A phenylalanine on one of the target's helices lay at the center of this site, with arginine and lysine side chains nearby and a strand running alongside. The target was a DUF4286 domain-containing protein from Bacteroidota, and the binder was a nanobody. All structures and outcomes here were computed, and none was tested in the laboratory.

Target sequence: MNKPGTNEANSSRDEEVAIIYNLTVKVDPFIADRWLQWLLEEHAPEIVKTGCFTDFKVVRLLEVDDSEGPTFAIQYHAASKADYNRYNEIYAADMRKKSFDKWGDRFLAFRSVMQVVK

Starting nanobody: QVQLVESGGGSVQAGGSLRLSCAASGTLSNIDAMGWFRQAPGKEREGVAALNTINGKTYYADSVKGRFTVSLDNAKNTVYLQMNSLKPEDTALYYCAASDLEFGARLIPELYNYWGQGTQVTVSA

Here is the predicted structure of the unmutated complex.
């Protein structure tokens, strides 16, 4: 009983590895509304415009300690690891600099690079 | 993996100066903060000085402002702590630390996930 040939591995490999680049961000309560407006209107769209991601989703975390500000998760969807790697190599530092220059120490972000499983 | 190696510690009389160095190696592209912490015998580890590696902004504990300066040499991947006007209260084991969290270089030890072995600073009265 023969298995199909080797050609199919090359054409479907990138399609099988979707990536979510996730930032979990706690934001100083005194800037949270302005930060969210900036994120939705300027920053996240600019990140998607690099061509490395297809879209983004923003959610607010519930049932967490909000005493020092709300927590959001921003999820950028990349079609492949190669797309994420290109973002990380070419654009990521500049985008982080924009965040630090505008907001300073008024936010804290944890980065996760996740492979879509289902 | 990030490795941090401190050097430059030693003994000095009060009023003197020392310069600590922290050579960083490994995967540094995601390190957004580096800093110095210290621990005196019988005390909790405390933040001394830190910098944001992306925009160069610096932060200092009140107890060292005006006396200590943190700086980064990107070409050598080395962070320095220039310590002037040293006091006996500055005696401690000094640690270099780095973080891959995205934040504005806070002086909170729990936000740092890479640590050096420490270098001893002893200031005699």
């Amino acid at each position: 009983m023969n298995k199909p040939g080797t050609n199919e591995a090359n054409s479907s490999r990138d399609e099988e590895v979707a990536i979510i680049y996730n930032l979990t961000v706690k934001v100083d309560p005194f800037i949270a509304d302005r930060w969210l407006q900036w994120l939705l209107e300027e920053h996240a769209p600019e990140i998607v415009k690099t061509g490395c991601f297809t879209d983004f989703k923003v959610v607010r975390l519930l049932e967490v300690d909000d005493s020092e500000g709300p927590t959001f998760a921003i999820q950028y969807h990349a079609a492949s690891k190669a797309d994420y790697n290109r973002y990380n190599e070419i654009y990521a530092a500049d985008m982080r600099k924009k965040s630090f220059d505008k907001w300073g120490d008024r936010f804290l972000a944890f980065r996760s690079v996740m492979q879509v499983v289902k | 993996q990030v490795q941090l190696v401190e050097s430059g510690g030693g003994s000095v009389q009060a009023g003197g100066s020392l310069r600590l160095s922290c050579a960083a190696s490994g995967t540094l592209s995601n390190i957004d903060a580096m800093g110095w912490f210290r621990q005196a015998p019988g005390k909790e580890r405390e933040g001394v000085a830190a910098l944001n590696t992306i925009n160069g902004k610096t932060y200092y504990a009140d107890s060292v402002k005006g006396r200590f300066t943190v700086s980064l040499d990107n070409a050598k991947n080395t962070v320095y702590l220039q310590m002037n006007s040293l006091k006996p209260e500055d005696t401690a084991l000094y640690y270099c630390a780095a973080s891959d969290l995205e934040f504005g270089a806070r002086l909170i030890p729990e936000l740092y996930n890479y640590w050096g072995q420490g270098t001893q600073v002893t200031v005699s009265a």

Numbering runs sequentially along each chain rather than following an antibody scheme. Every replacement was made in the binder and compared with the running best.

E102M altered a CDR3 glutamate that lay against the target's R96, F100, F107 and A109 and formed a salt bridge with its R111. The predicted binding outlook was positive, and this variant became the running best. Methionine kept those contacts and a backbone hydrogen bond to A109, but packed against R111 in place of the salt bridge. A flexible, nonpolar chain probably suited these partly greasy surroundings better than a charge did.

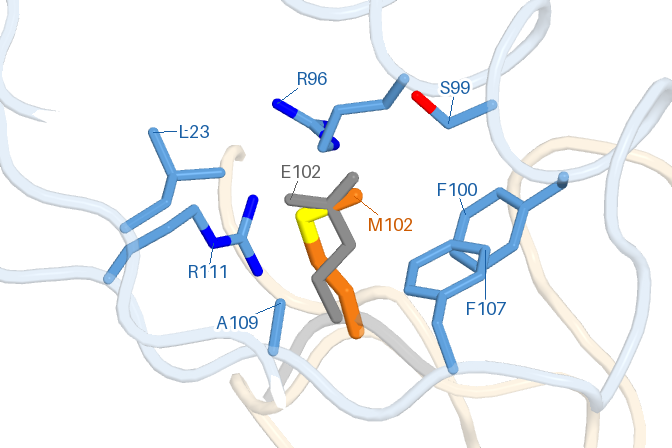
E102M, with the old side chain gray, the new one orange and target residues blue, including R96, F100, A109 and R111. In every panel, a dashed line is a polar contact in that particular model; the discussion ignores those that don't recur across predictions.

D100E lengthened a CDR3 aspartate linked to the target's R111 by a backbone hydrogen bond. Predicted affinity was maintained, and the running best stood. The bond survived, as might be expected of one involving the main chain, although the binder's D32 stopped packing against the target's R96.

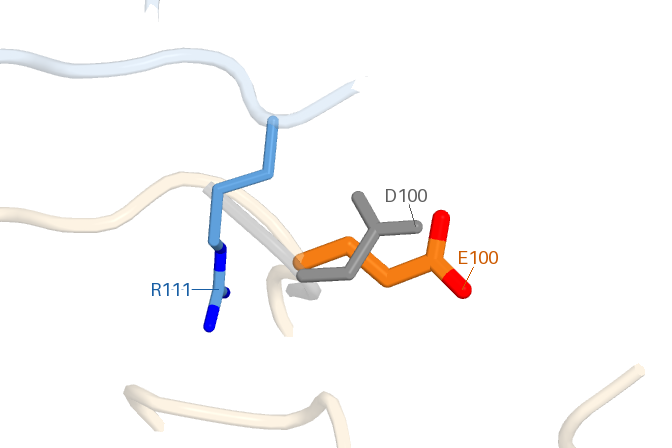
D100E beside the target's R111.

As for N55F, at a CDR2 asparagine that only grazed the target's F100 and D101, the binder was predicted to bind worse. The ring reached the target's R96, K97 and F100, and new contacts appeared elsewhere, but the binder's S29 lost its hydrogen bond to R96 and its D32 stopped packing on R96 and F100. The added bulk may have displaced CDR1.

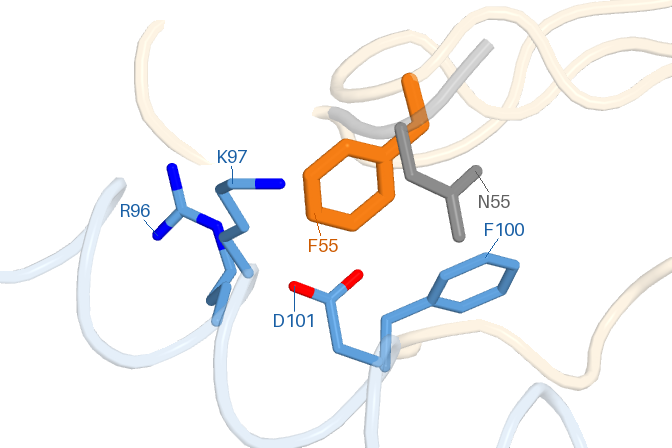
N55F with the target's R96, K97, F100 and D101.

Y59W replaced a CDR2 tyrosine hydrogen-bonded to the target's D105. The prediction suggested little effect on affinity, so it was not kept. Tryptophan rested against D105 without the bond, apparently an even trade.

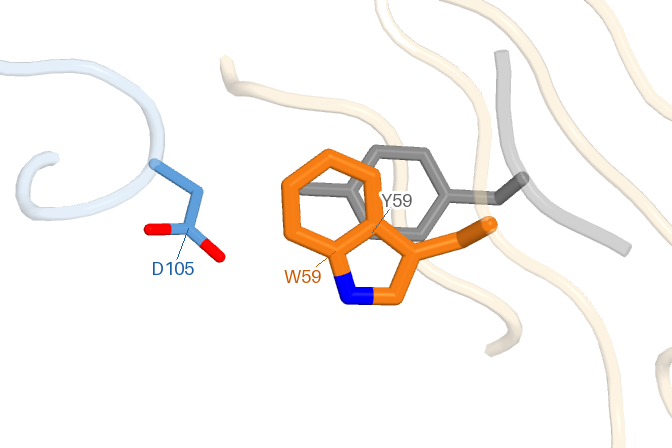
Y59W next to the target's D105.

S29V changed a CDR1 serine that had a backbone hydrogen bond to the target's R96. The computed outlook was neutral. Valine preserved the bond, suggesting that the serine hydroxyl mattered little.

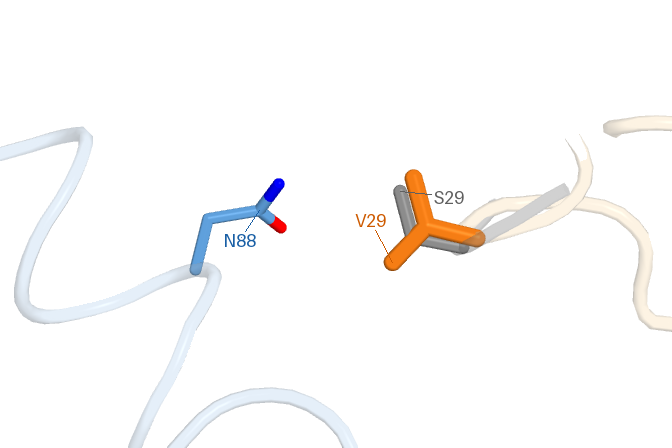
S29V near the target's N88.

N52I swapped out a CDR2 asparagine resting on the target's F100. Modelled affinity worsened. Isoleucine still touched F100, while the binder's D32 lost its packing against the target's R96. That loss had been tolerated with D100E, so the contacts did not explain the result.

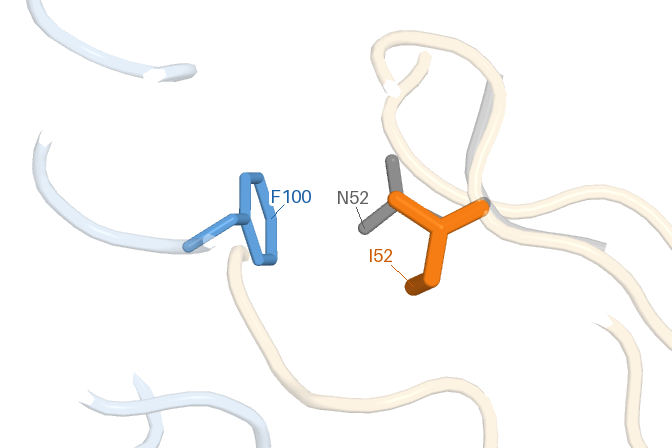
N52I against the target's F100.

D32N removed the charge from a CDR1 aspartate that packed on the target's R96 and F100 and formed salt bridges with its R96 and R111. The binder ended up with weaker predicted binding. Asparagine offered only a hydrogen bond to R96, and the binder's N30, D100 and M102 all lost interactions with R111. The negative charge probably helped hold both arginines in place.

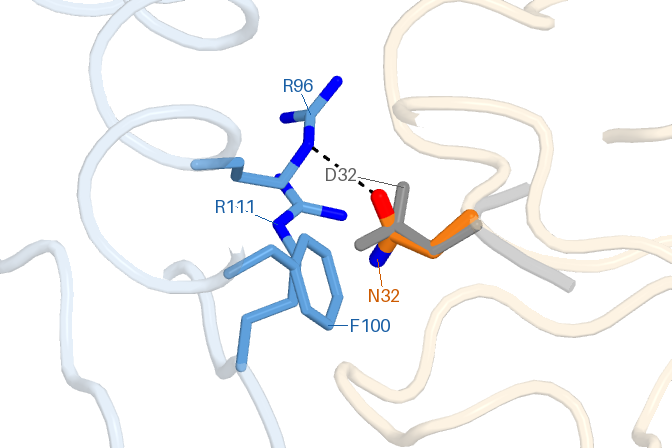
D32N with the target's R96, F100 and R111.

L111P changed a CDR3 leucine packed against the target's L108. The prediction pointed to a loss of affinity. Proline hardly reached L108, so it likely gave up useful hydrophobic contact, and its rigid ring may also have constrained the loop.

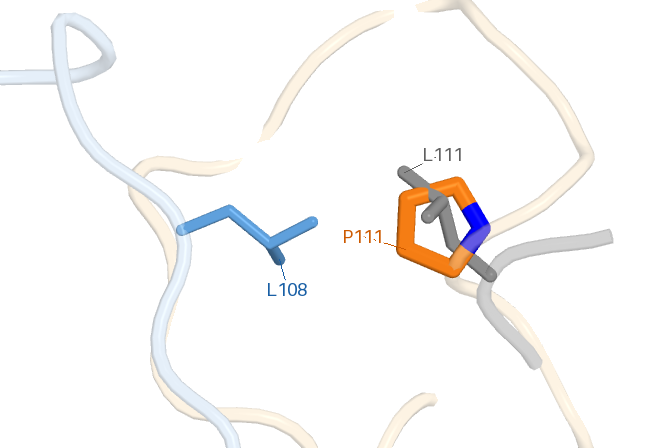
L111P opposite the target's L108.

D32Y put an aromatic ring in place of the aspartate that paired with the target's R96 and R111. The predicted outlook was strongly negative. No reliable binding arrangement emerged, so contacts could not be read. Tyrosine lacks the charge, as asparagine did, and its size may have added crowding.

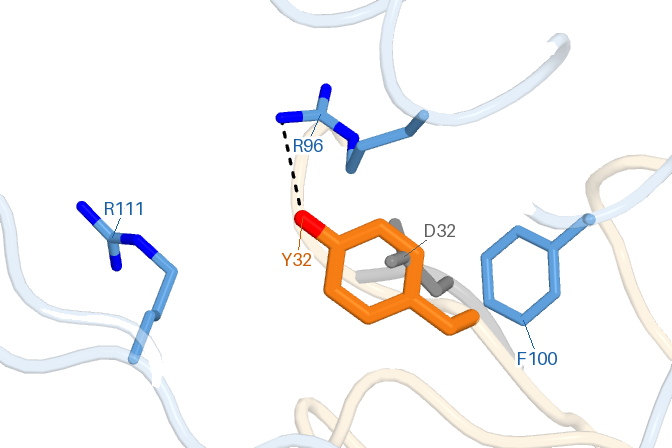
D32Y with the target's R96, F100 and R111.

L101M replaced a CDR3 leucine lying against the target's L108 and F110. Computed affinity held about level, and leucine stayed. Methionine touched L108 but not F110, suggesting some latitude among similarly sized hydrophobic chains.

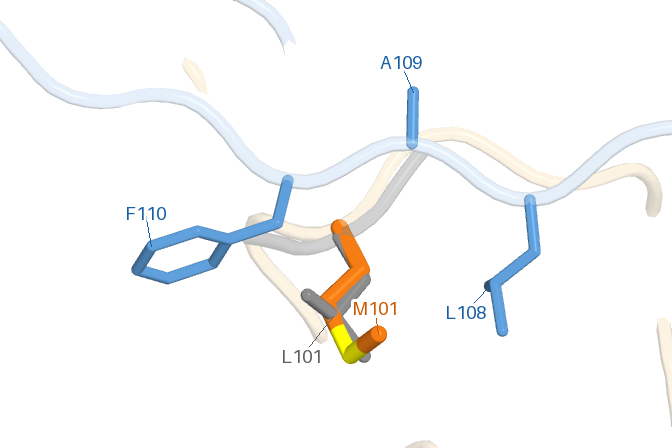
L101M along the target's L108, A109 and F110.

With F103W, at a CDR3 phenylalanine that packed on the target's L108, the binder was expected to bind worse. Tryptophan left L108 for the target's L23, R96 and A109, making a backbone hydrogen bond with A109, and the binder's M102 lost its packing on the target's R111. The larger ring seemed to force a different fit, for which the new contacts did not compensate.

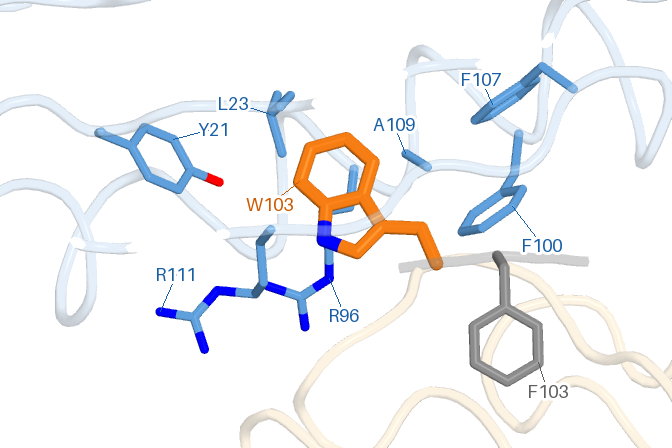
F103W, with the old binder laid onto the new pose, near the target's L23, R96 and A109.

I54E introduced an acid at a CDR2 isoleucine that lay against the target's K97 and F100. The prediction flagged a large loss of affinity. Glutamate formed a salt bridge with the target's R96 and still touched F100, but it left K97, and the binder's D32 stopped packing on R96. Despite the positive charges nearby, this spot probably needed a nonpolar group covering the ring and the lysine's carbon chain.

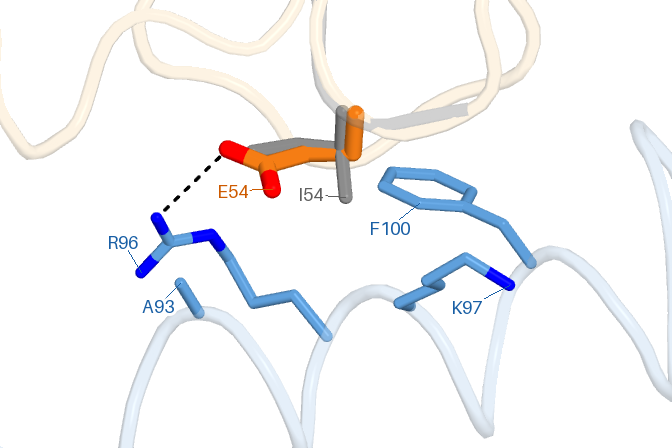
I54E with the target's R96, K97 and F100.

R106Y replaced a CDR3 arginine that donated a hydrogen bond to the backbone of the target's D105. The modelled outlook was very unfavorable. The complex could not be placed with confidence, leaving the cause uncertain. Tyrosine may have lacked the reach and positive charge suited to this acidic spot on the target's loop.

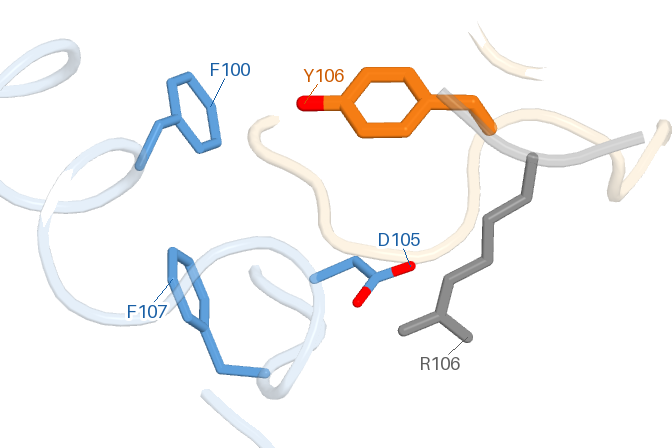
R106Y near the target's F100, D105 and F107.

S29K put a positive charge at the serine with the backbone hydrogen bond to the target's R96. Predicted affinity stayed about the same, and serine was retained. Lysine kept the bond and added a salt bridge to the target's E89. Such pairs at the rim of an interface compete with water, which may be why this one added little.

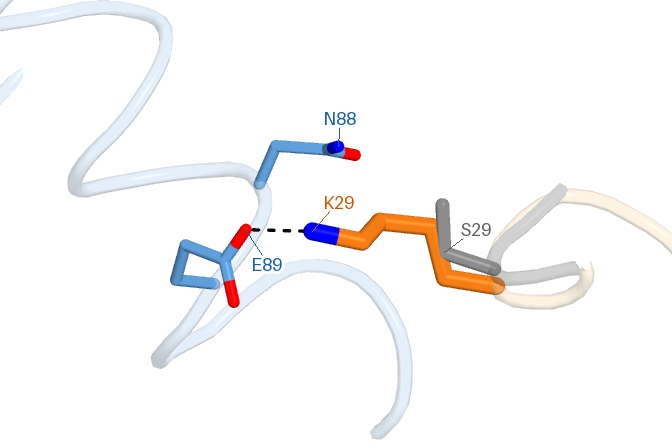
S29K near the target's N88 and E89.

As for F103Q, which exchanged the ring on the target's L108 for a polar amide, the binder was predicted to bind better. It joined E102M in the running best. Glutamine still touched L108, and the binder's M102 lost its packing on the target's R111, so the contacts did not account for the gain. Given the tryptophan result, a slimmer side chain may simply have fitted more easily.

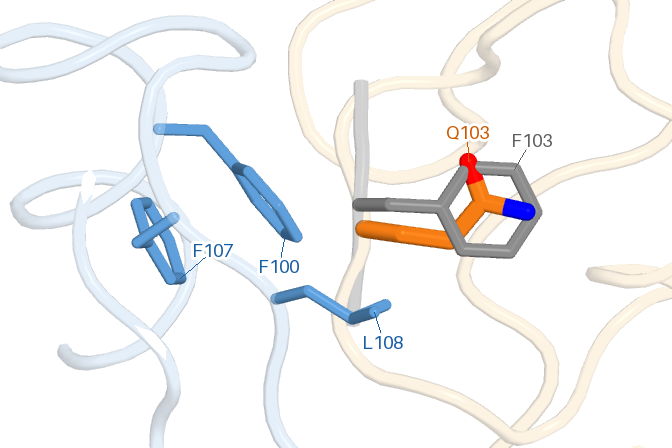
F103Q with the target's F100, F107 and L108.

I54L moved the branch point of the isoleucine, which in the running best touched the target's R96, K97 and F100. The prediction indicated a gain in affinity, and the replacement was carried forward. Leucine kept the same partners. The binder's N55 now packed on K97, and its M102 regained the target's R111 while leaving F100. Unlike glutamate, leucine preserved the nonpolar cover, and its shape probably sat better on the helix.

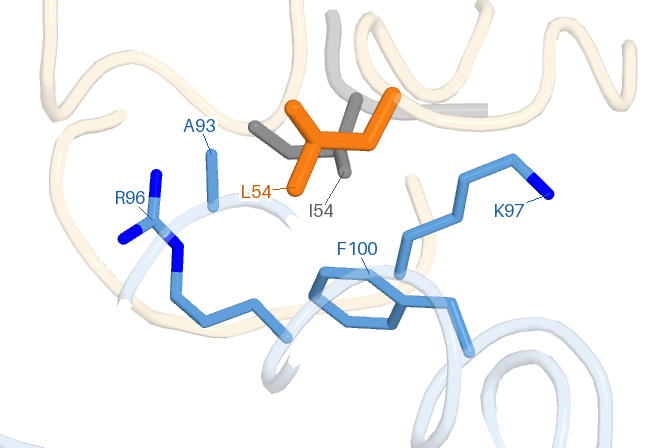
I54L against the target's R96, K97 and F100.

D32N was tried again on this updated background, where the aspartate still paired with the target's R96 and R111. The computed outlook was sharply negative. Asparagine packed against R96 and hydrogen-bonded to it, but both salt bridges were gone. The binder's N55 and R106 also lost their packing on the target's K97 and D105, respectively. Again, the missing charge was the likely cause.

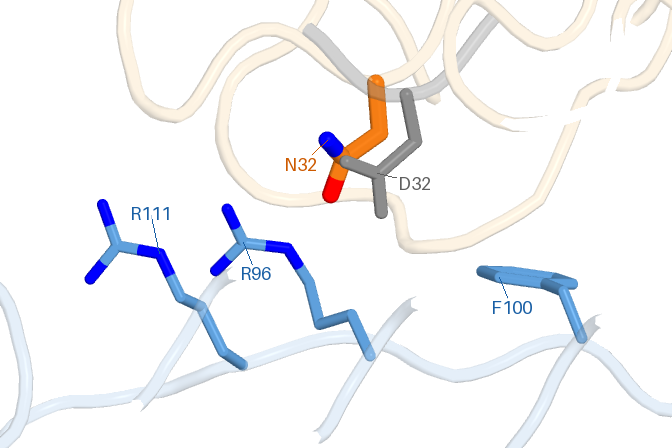
D32N on the updated background, with the target's R96, F100 and R111.

The best design overall was E102M+F103Q+I54L. It was predicted to bind far better than the starting nanobody, and its interface was modelled with confidence.

Final nanobody: QVQLVESGGGSVQAGGSLRLSCAASGTLSNIDAMGWFRQAPGKEREGVAALNTLNGKTYYADSVKGRFTVSLDNAKNTVYLQMNSLKPEDTALYYCAASDLMQGARLIPELYNYWGQGTQVTVSA

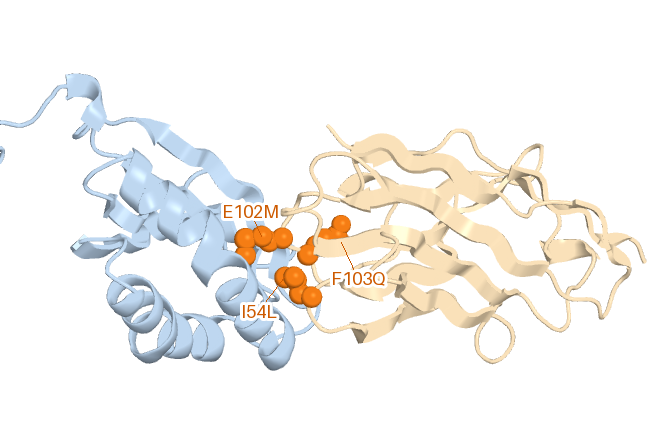
The final complex, with the target pale blue, the binder pale orange and side chains that differ from the start as orange spheres.

For this target, the predictions favored a binder that covered the helix around F100 and the strand around L108 while pairing an acid with R96 and R111. On the binder, that meant aspartate at 32, leucine at 54, methionine at 102 and arginine at 106 reaching the target's D105 backbone. Leucine at 111 and leucine or methionine at 101 suited the strand. Glutamine was preferred to aromatic rings at 103, and the asparagines at 52 and 55 were best left alone, while 29, 59 and 100 tolerated the replacements tried without benefit.

The predictions argued against neutralizing the binder's position 32, putting an acid at 54 or proline at 111, and adding large rings at 32, 55, 103 or 106. They favored side chains that fitted the existing interface over those that merely added a salt bridge or more contacts.